The starting design was a nanobody modelled against an AlpA family transcriptional regulator from Acuticoccus. All structures and binding effects described here were predicted by computer rather than measured.

Target sequence: MERAVMDIDHNALRPITVQLKDAHKMIGIGRTSFYDLMKRPEFPRPVEIIPGRKSFVVSEIEQWVASRLAARGEAA

Starting nanobody: QVQLQESGGGLVQPGGSLRLSCAASGDSVSNYILGWYRQSPGKQRELVATIFLSGRTAHVYSVKGRFTISRENAKNAWYLQMNSLKPEDTGVYYCHAFRMSGDDSWGQGTQVTVSS

Predicted complex (target, then binder):
């Protein structure tokens, strides 16, 4: 099943990654719930820009959220 | 729980403009991922545009350049400015407020009709 494709407005001065410890704030949930999301195969995988430091690509998280929102509209 | 009320729908000729508004009460819009959906007759309700918690916006490609979602925290409301309207934009438009912790709310819908 194809995910919804959205055009996300970008700001050239905004960070394109977010550290693992802060990523849960992007979607408004606690760390424990975020850890559960990370277990899902469809959730974005972190990257290591610097060895030992995991981060997420901001646009990948936002696109994942957008695909979940699209699914909620279809279920309604 | 947040309660939502849409306004601004109506009948407009192709090429025209409308501005939809969603007024929220019971909680602050800044706590939610905000959206607009639309449903054409015989079709599923589809996401049109969204504002993430960060304030960044996203639009489906079919409305890019024509529609703009925006938020006004001071009025506890968000909007969909619709320009260059086409007959295929006809449908019922719903505002949506979502929090990943499990809360989501829908407006009642406002009809947008684009016809010559």

Residues are numbered sequentially along each chain, not by an antibody scheme. The nanobody's CDR2 ran alongside a target strand, pairing backbones with D7 and D9, and reached the target's H10, R14 and E62. Its framework and CDR3 lay against the target helix carrying V65, L69 and R72. Each candidate was compared with the parent sequence, meaning the best design up to that point, and every swap was in the nanobody.

## Candidate 1: R56I

R56, in CDR2, hydrogen-bonded to the target's H10, lay against R14 and formed a salt bridge with E62. With isoleucine in its place, predicted binding was reduced, and the swap was dropped. The model could not place this candidate reliably. A hydrocarbon side chain was probably a poor partner for such polar neighbours.

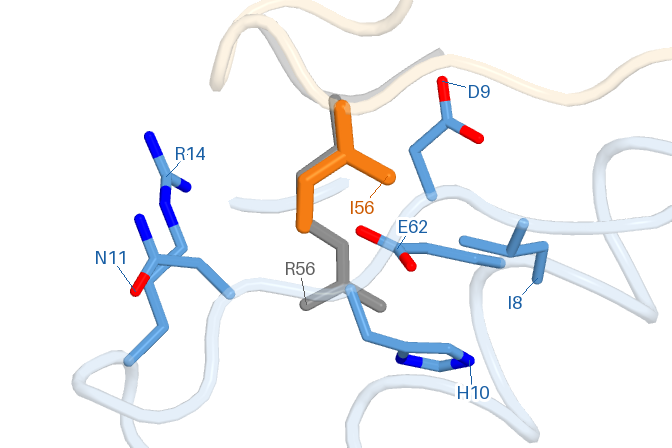
R56I overlaid on the parent's pose near H10, R14 and E62, with the old side chain gray, the new one orange and target residues blue. These views use one predicted model apiece and draw its polar contacts as dashes; the text follows the consensus of the predictions, so the two can differ.

## Candidate 2: S54R

S54, also in CDR2, only grazed the target's R14 and E62. The arginine version outperformed the starting design in silico and became the parent sequence. R54 hydrogen-bonded through its backbone to the target's R14, and nearby R56 picked up the target's I8. Since the new bond did not use the side chain, the benefit may have come from how the loop settled.

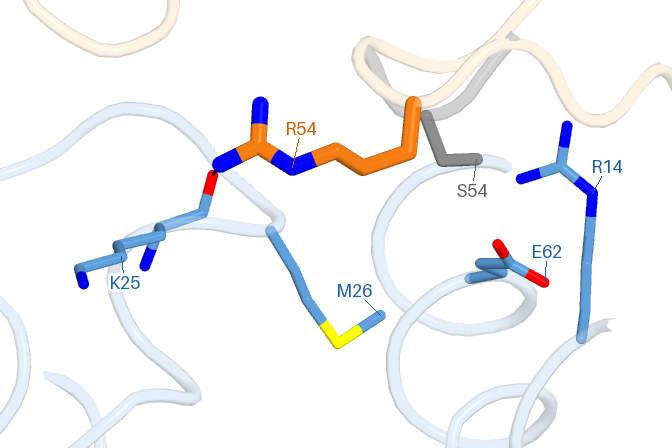
S54R with target residues R14, K25, M26 and E62.

## Candidate 3: F98A

The ring of F98, in CDR3, rested on the target's L69 and R72. Cutting it back to alanine sent computed binding sharply down, so the parent was retained. No dependable pose emerged. A lone methyl group presumably could not cover the leucine and the nonpolar stem of the arginine.

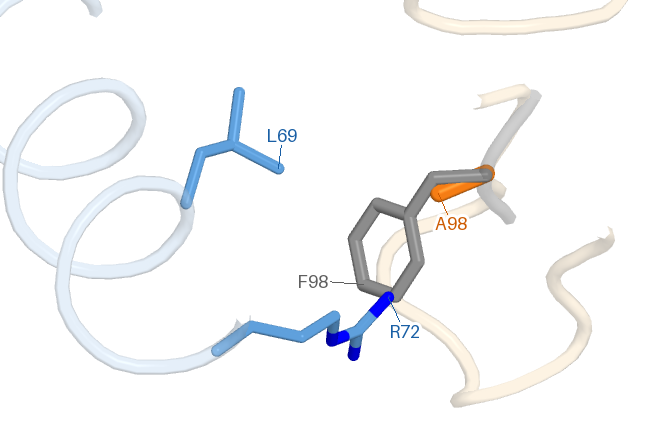
F98A with target residues L69 and R72.

## Candidate 4: R56F, A58Y and S101N

In the parent, R56 bonded to the target's H10 and E62, A58 sat against M6 and I8, and S101 brushed G28 and I29. Predicted binding was much weaker after the three swaps, and none was kept. The pose was too uncertain to interpret. Phenylalanine may have been out of place at polar position 56, or tyrosine too bulky at 58, but the swaps were not tested separately.

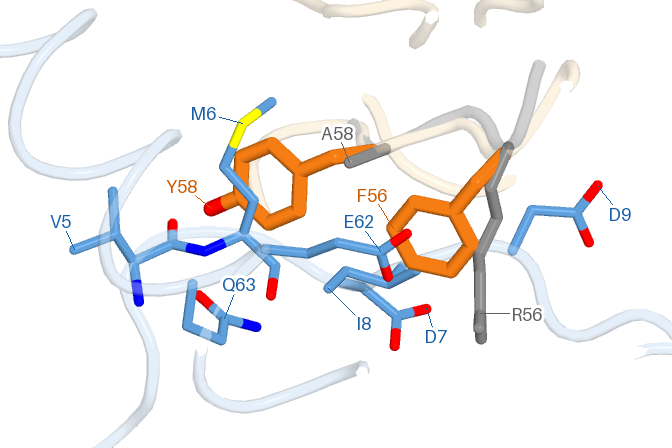
R56F and A58Y overlaid on the parent's pose, near target residues M6, I8, D9 and E62.

## Candidate 5: R54T, H59N and F98M

R54 and H59 made backbone hydrogen bonds to the target's R14 and D7, respectively, while F98 covered L69 and R72. Predicted binding was essentially unchanged, and the parent stayed in place.

T54 touched the target's M26 and hydrogen-bonded to E62. N59 preserved the pairing with D7, as a backbone interaction allows, and M98 still covered L69. Elsewhere, M100 reached the target's R68, while R56 lost I8 and V60 lost M6. Gains and losses may have cancelled.

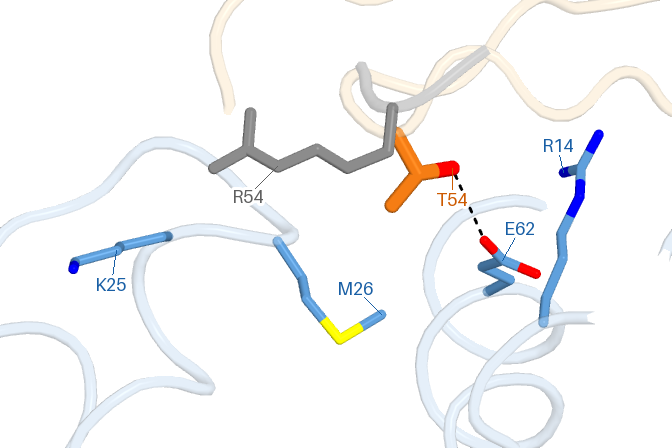
R54T, one of the three swaps, with target residues R14, M26 and E62.

## Candidate 6: R54T

Here the only swap was at R54, whose backbone bonded to the target's R14. This candidate underperformed in silico and was set aside. T54 again met the target's M26 and hydrogen-bonded to E62, but the bond to R14 was gone. In this setting, the new contacts apparently did not repay that loss.

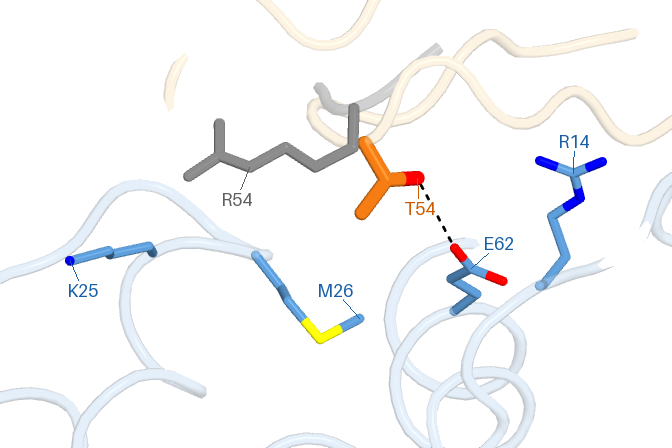
R54T with target residues R14, K25, M26 and E62.

## Candidate 7: I33F, R54T and T57I

I33, in CDR1, touched only the target's L69. R54 had its backbone bond to the target's R14, and T57 held D9 through both backbone and side chain. Together, the swaps were predicted to boost binding greatly, and all three passed into the new parent sequence.

F33 spread across the target's I27, V65 and L69, and T54 lay against M26. I57 kept the backbone pairing with D9 and leaned on that residue. Fuller coverage of a hydrophobic patch was a plausible cause, though this candidate alone could not apportion the credit.

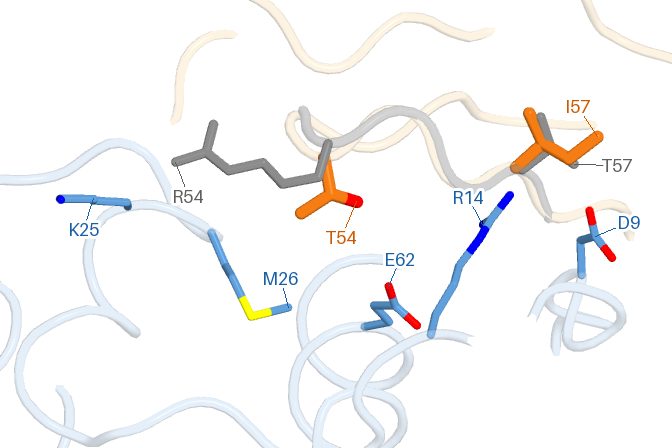
R54T and T57I with target residues D9, R14, M26 and E62.

## Candidate 8: F33I

This swap returned F33, which spanned the target's I27, V65 and L69, to isoleucine. Computed binding fell steeply, so phenylalanine stayed. I33 reached only L69, and a hydrogen bond gained between T54 and the target's E62 did not compensate. With position 33 now isolated, the ring emerged as a major contributor, probably because it bridged nonpolar residues from separate helices.

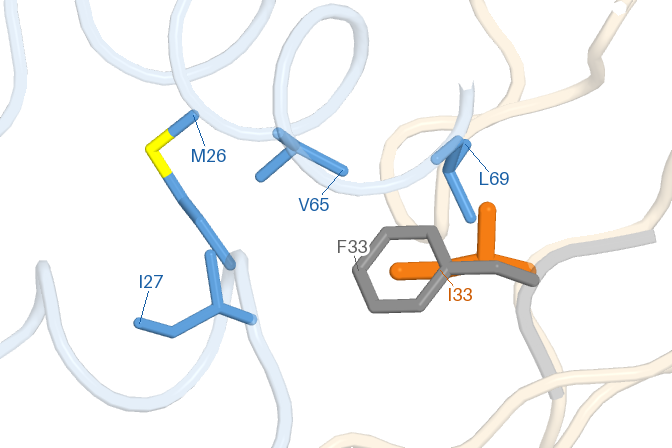
F33I with target residues M26, I27, V65 and L69.

## Candidate 9: R56D

R56 formed a salt bridge with the target's E62 but also lay against the positively charged R14. Reversing its charge improved predicted binding, and this candidate became the parent sequence.

D56 formed a salt bridge with the target's R14 and hydrogen-bonded to H10 and the backbone of N11. In addition, T54 bonded to the target's E62 and T50 touched M6. Aspartate had an unfavorable neighbour of its own in E62, but its network of polar bonds seems to have outweighed that repulsion.

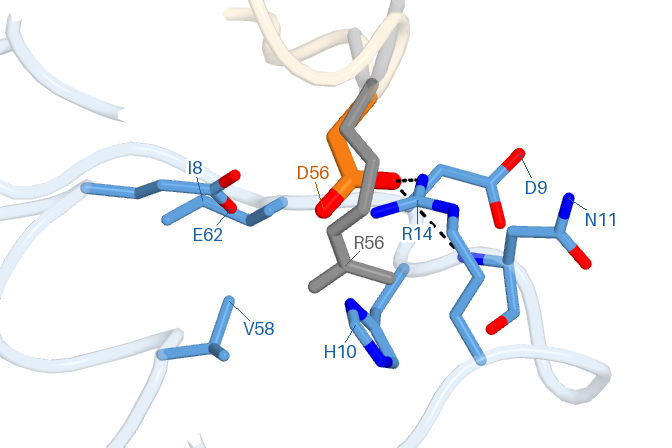
R56D with target residues H10, N11, R14 and E62.

## Candidate 10: F98M

F98, lying on the target's L69 and R72, was replaced by methionine. The swap made no appreciable difference to predicted binding and was not adopted. M98 touched the same residues. D104 and W106 gained packing against the target's R72, while M100 lost I29. Set beside the alanine result, this suggested that position 98 needed nonpolar bulk but not necessarily a ring.

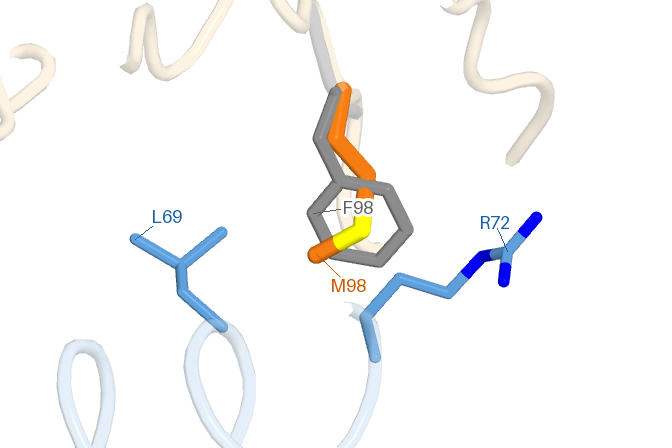
F98M with target residues L69 and R72.

## Candidate 11: T50F

T50, in CDR2, sat against the target's M6 and L69. The phenylalanine candidate underperformed badly in silico, and threonine was retained. F50 touched the target's V65 and L69 but not M6. Although D104 gained packing on the target's R72, D56 lost packing on H10, I57 on D9 and M100 on V65. Such scattered losses suggested that the ring was too large and had shifted the interface.

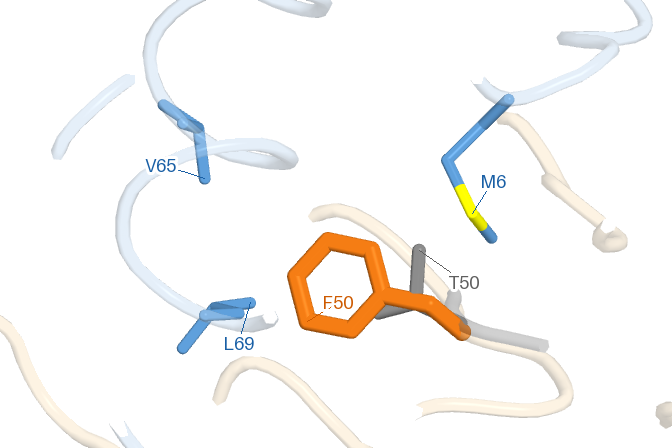
T50F with target residues M6, V65 and L69.

## Candidate 12: D56E, I57K and H96E

D56 bonded to the target's H10, N11 and R14, I57 paired with D9, and H96 in CDR3 touched R72. With all three replaced, predicted binding was greatly reduced, and the parent was kept. The model found no convincing placement. Lysine near the target's D9 and glutamate near R72 looked complementary on paper, but opposite charges help only when the geometry fits. The loss could not be assigned to any one swap.

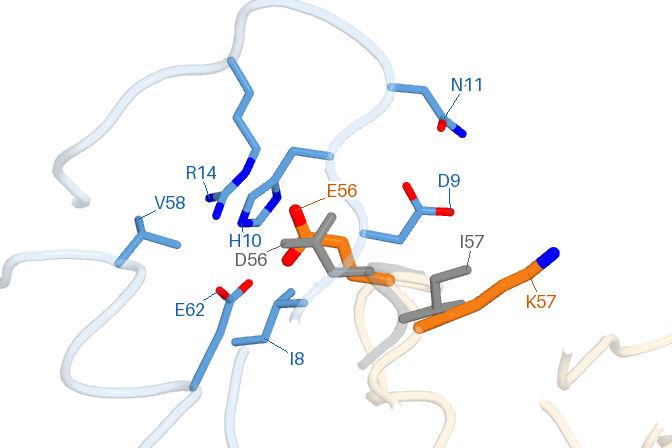
D56E and I57K with target residues D9, H10, N11 and R14.

## Candidate 13: F33V

Valine replaced the F33 ring that covered the target's I27, V65 and L69. Predicted binding became far weaker, and the swap was discarded. Like isoleucine, V33 reached only L69. F52 gained the target's A66 and M100 gained W64, while L47 lost A70. Hydrophobicity alone was apparently insufficient at position 33, where the side chain also needed reach.

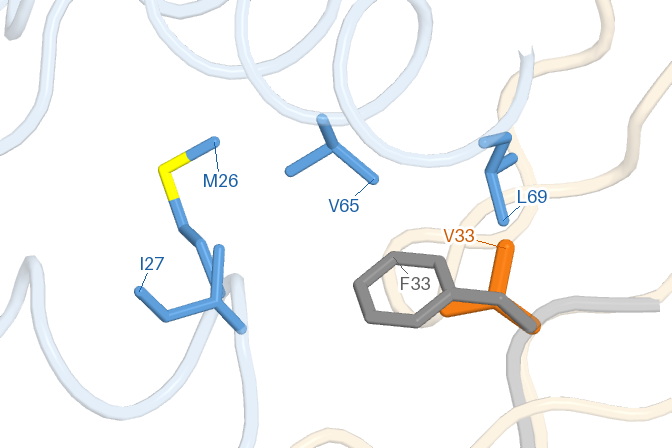
F33V with target residues M26, I27, V65 and L69.

## Candidate 14: D104N

D104, in CDR3, formed a salt bridge with the target's R72. Exchanging it for asparagine was predicted to diminish binding severely, so aspartate remained. N104 still touched R72 but could not form the ion pair. R45 gained a backbone bond to the target's E74, and F52 reached A66, without making up the difference. Because the two side chains are so similar in size, the missing charge was the likely cause.

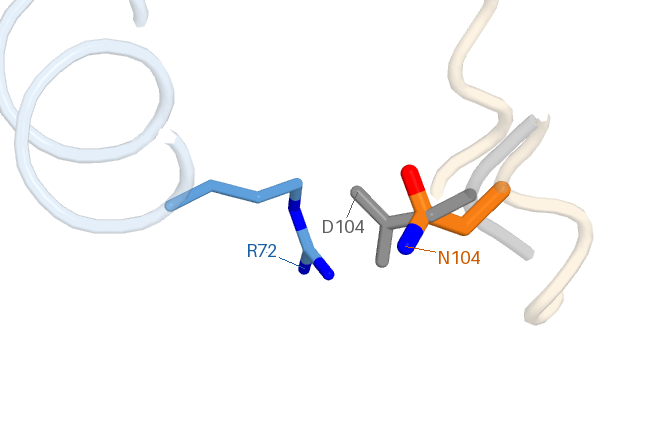
D104N with target residue R72.

## Candidate 15: D56Q

D56 held the target's R14 by a salt bridge and H10 and N11 by hydrogen bonds. With glutamine there, computed binding went down, and the parent stood. Q56 touched the target's I8 and hydrogen-bonded to R14 and the backbone of D9. Meanwhile, T54 lost its bonds to the target's R14 and E62, and T50 lost M6. The longer, neutral side chain probably both weakened the attraction to R14 and disturbed the loop.

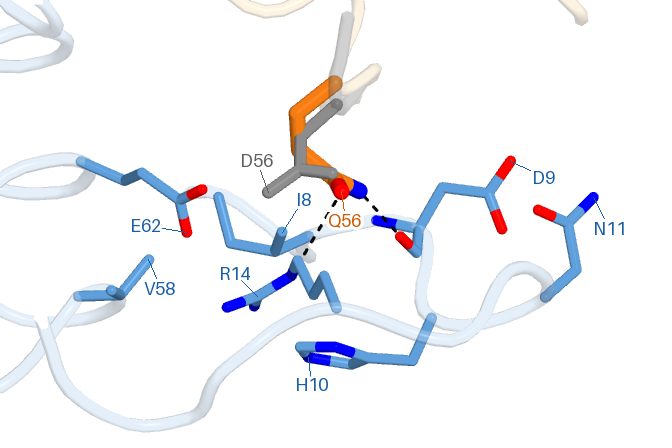
D56Q with target residues I8, D9, H10 and R14.

## Candidate 16: I57P, A58G and F98Q

I57 paired its backbone with the target's D9, A58 touched M6 and I8, and F98 covered L69 and R72. This combination fell far below the parent in predicted binding and was not carried forward. Its pose was unresolved, and each swap offered a possible explanation. Proline lacks the backbone NH used in strand pairing, glycine has no side chain to pack, and glutamine brings polarity to a largely nonpolar contact.

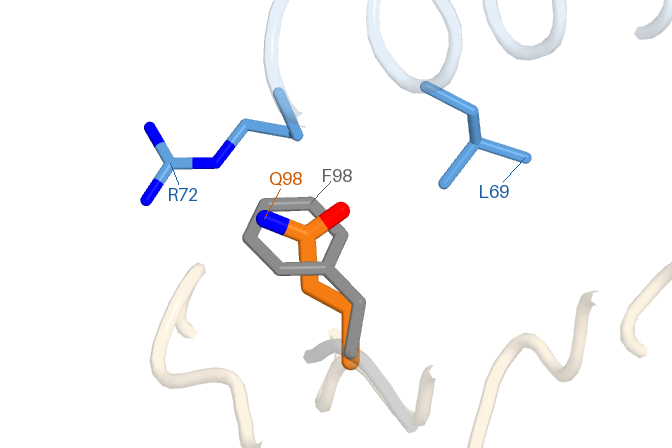
F98Q overlaid on the parent's pose, with target residues L69 and R72.

## Candidate 17: D56E

This swap lengthened D56, the partner of the target's H10, N11 and R14, by one methylene group. Predicted binding was weaker, so aspartate was kept. E56 retained the salt bridge with the target's R14 and remained near E62, but no longer bonded to H10 or N11. T54 also lost its bonds to the target's R14 and E62. The site seemed to select for short length as well as negative charge.

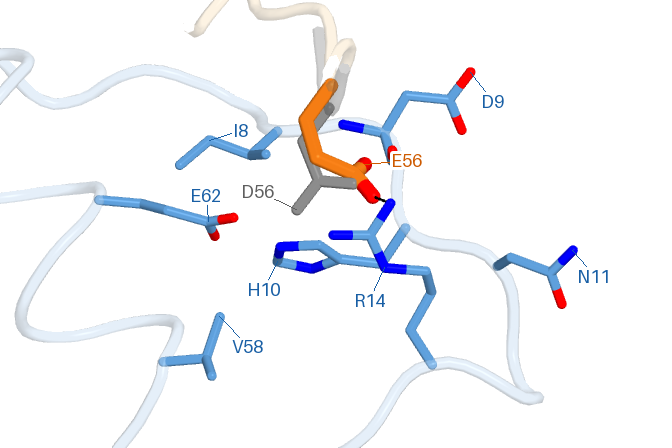
D56E with target residues H10, N11, R14 and E62.

## Candidate 18: T50S

Serine removed a methyl group from T50, which touched the target's M6 and L69. Computed binding dropped a long way, and the parent was unchanged. With no trustworthy pose, the contacts could not explain so large an effect. Given the phenylalanine result, threonine may have been close to the ideal size for this space.

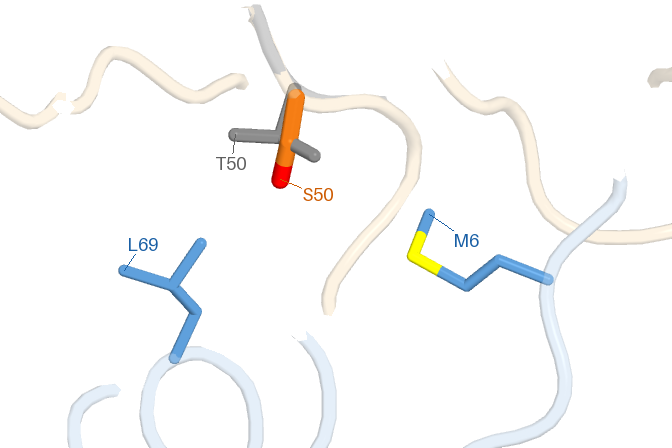
T50S overlaid on the parent's pose, with target residues M6 and L69.

## Candidate 19: H96I

H96 lay against the target's R72. The isoleucine candidate underperformed in silico and was not kept. I96 made no consistent contact with the target. The backbones of R99 and G102 bonded to the target's R72 and F52 gained A66, but the framework loosened, with Y37 losing its packing on L69, Q44 on E74 and R45 on G73. Histidine may have helped seat this helix against the framework.

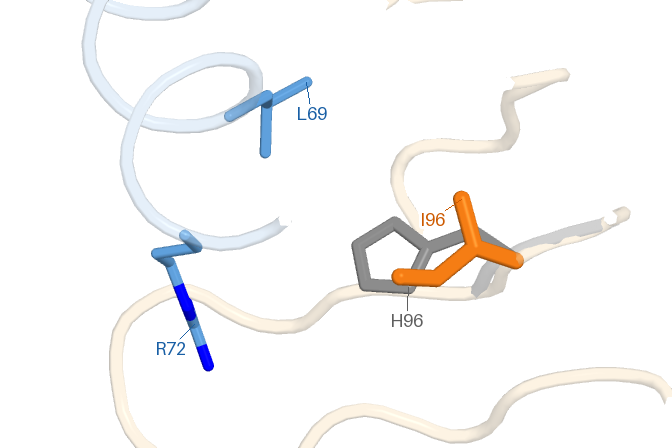
H96I with target residues L69 and R72.

## The resulting design

The best design overall was candidate 9, which differed from the start by I33F, S54T, R56D and T57I. Its predicted binding was far stronger than that of the starting design, and its interface was modelled with confidence.

Final nanobody: QVQLQESGGGLVQPGGSLRLSCAASGDSVSNYFLGWYRQSPGKQRELVATIFLTGDIAHVYSVKGRFTISRENAKNAWYLQMNSLKPEDTGVYYCHAFRMSGDDSWGQGTQVTVSS

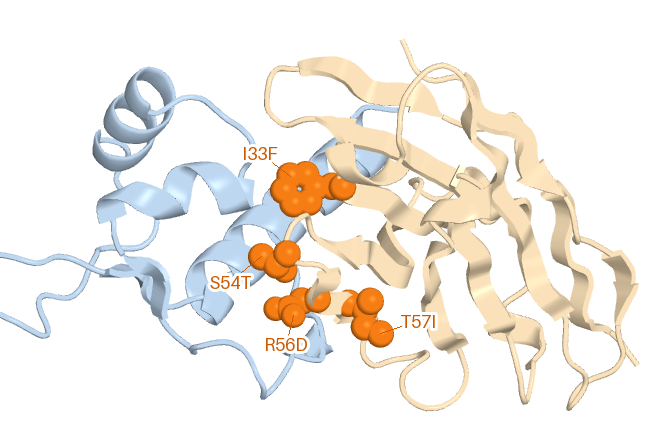
The whole final complex, with the target pale blue, the nanobody pale orange and side chains that differ from the start shown as orange spheres.

The predictions favored broad coverage of the target's hydrophobic patch at I27, V65 and L69. That meant phenylalanine at nanobody position 33, a large nonpolar residue such as phenylalanine or methionine at 98, and compact threonine at 50. Around the target's R72, they favored a negative charge at 104 and histidine over isoleucine at 96.

At the target's H10, N11 and R14, the preferred partner was a short acid, aspartate at position 56. Nanobody positions 57 and 59 paired with the target strand through their backbones and appeared more tolerant of side-chain changes, while the preference at 54 remained uncertain outside the combinations tested. The changes to avoid, by these predictions, were shrinking 33 or 98, resizing 50 in either direction, neutralizing 104, and placing a longer or nonpolar side chain at 56.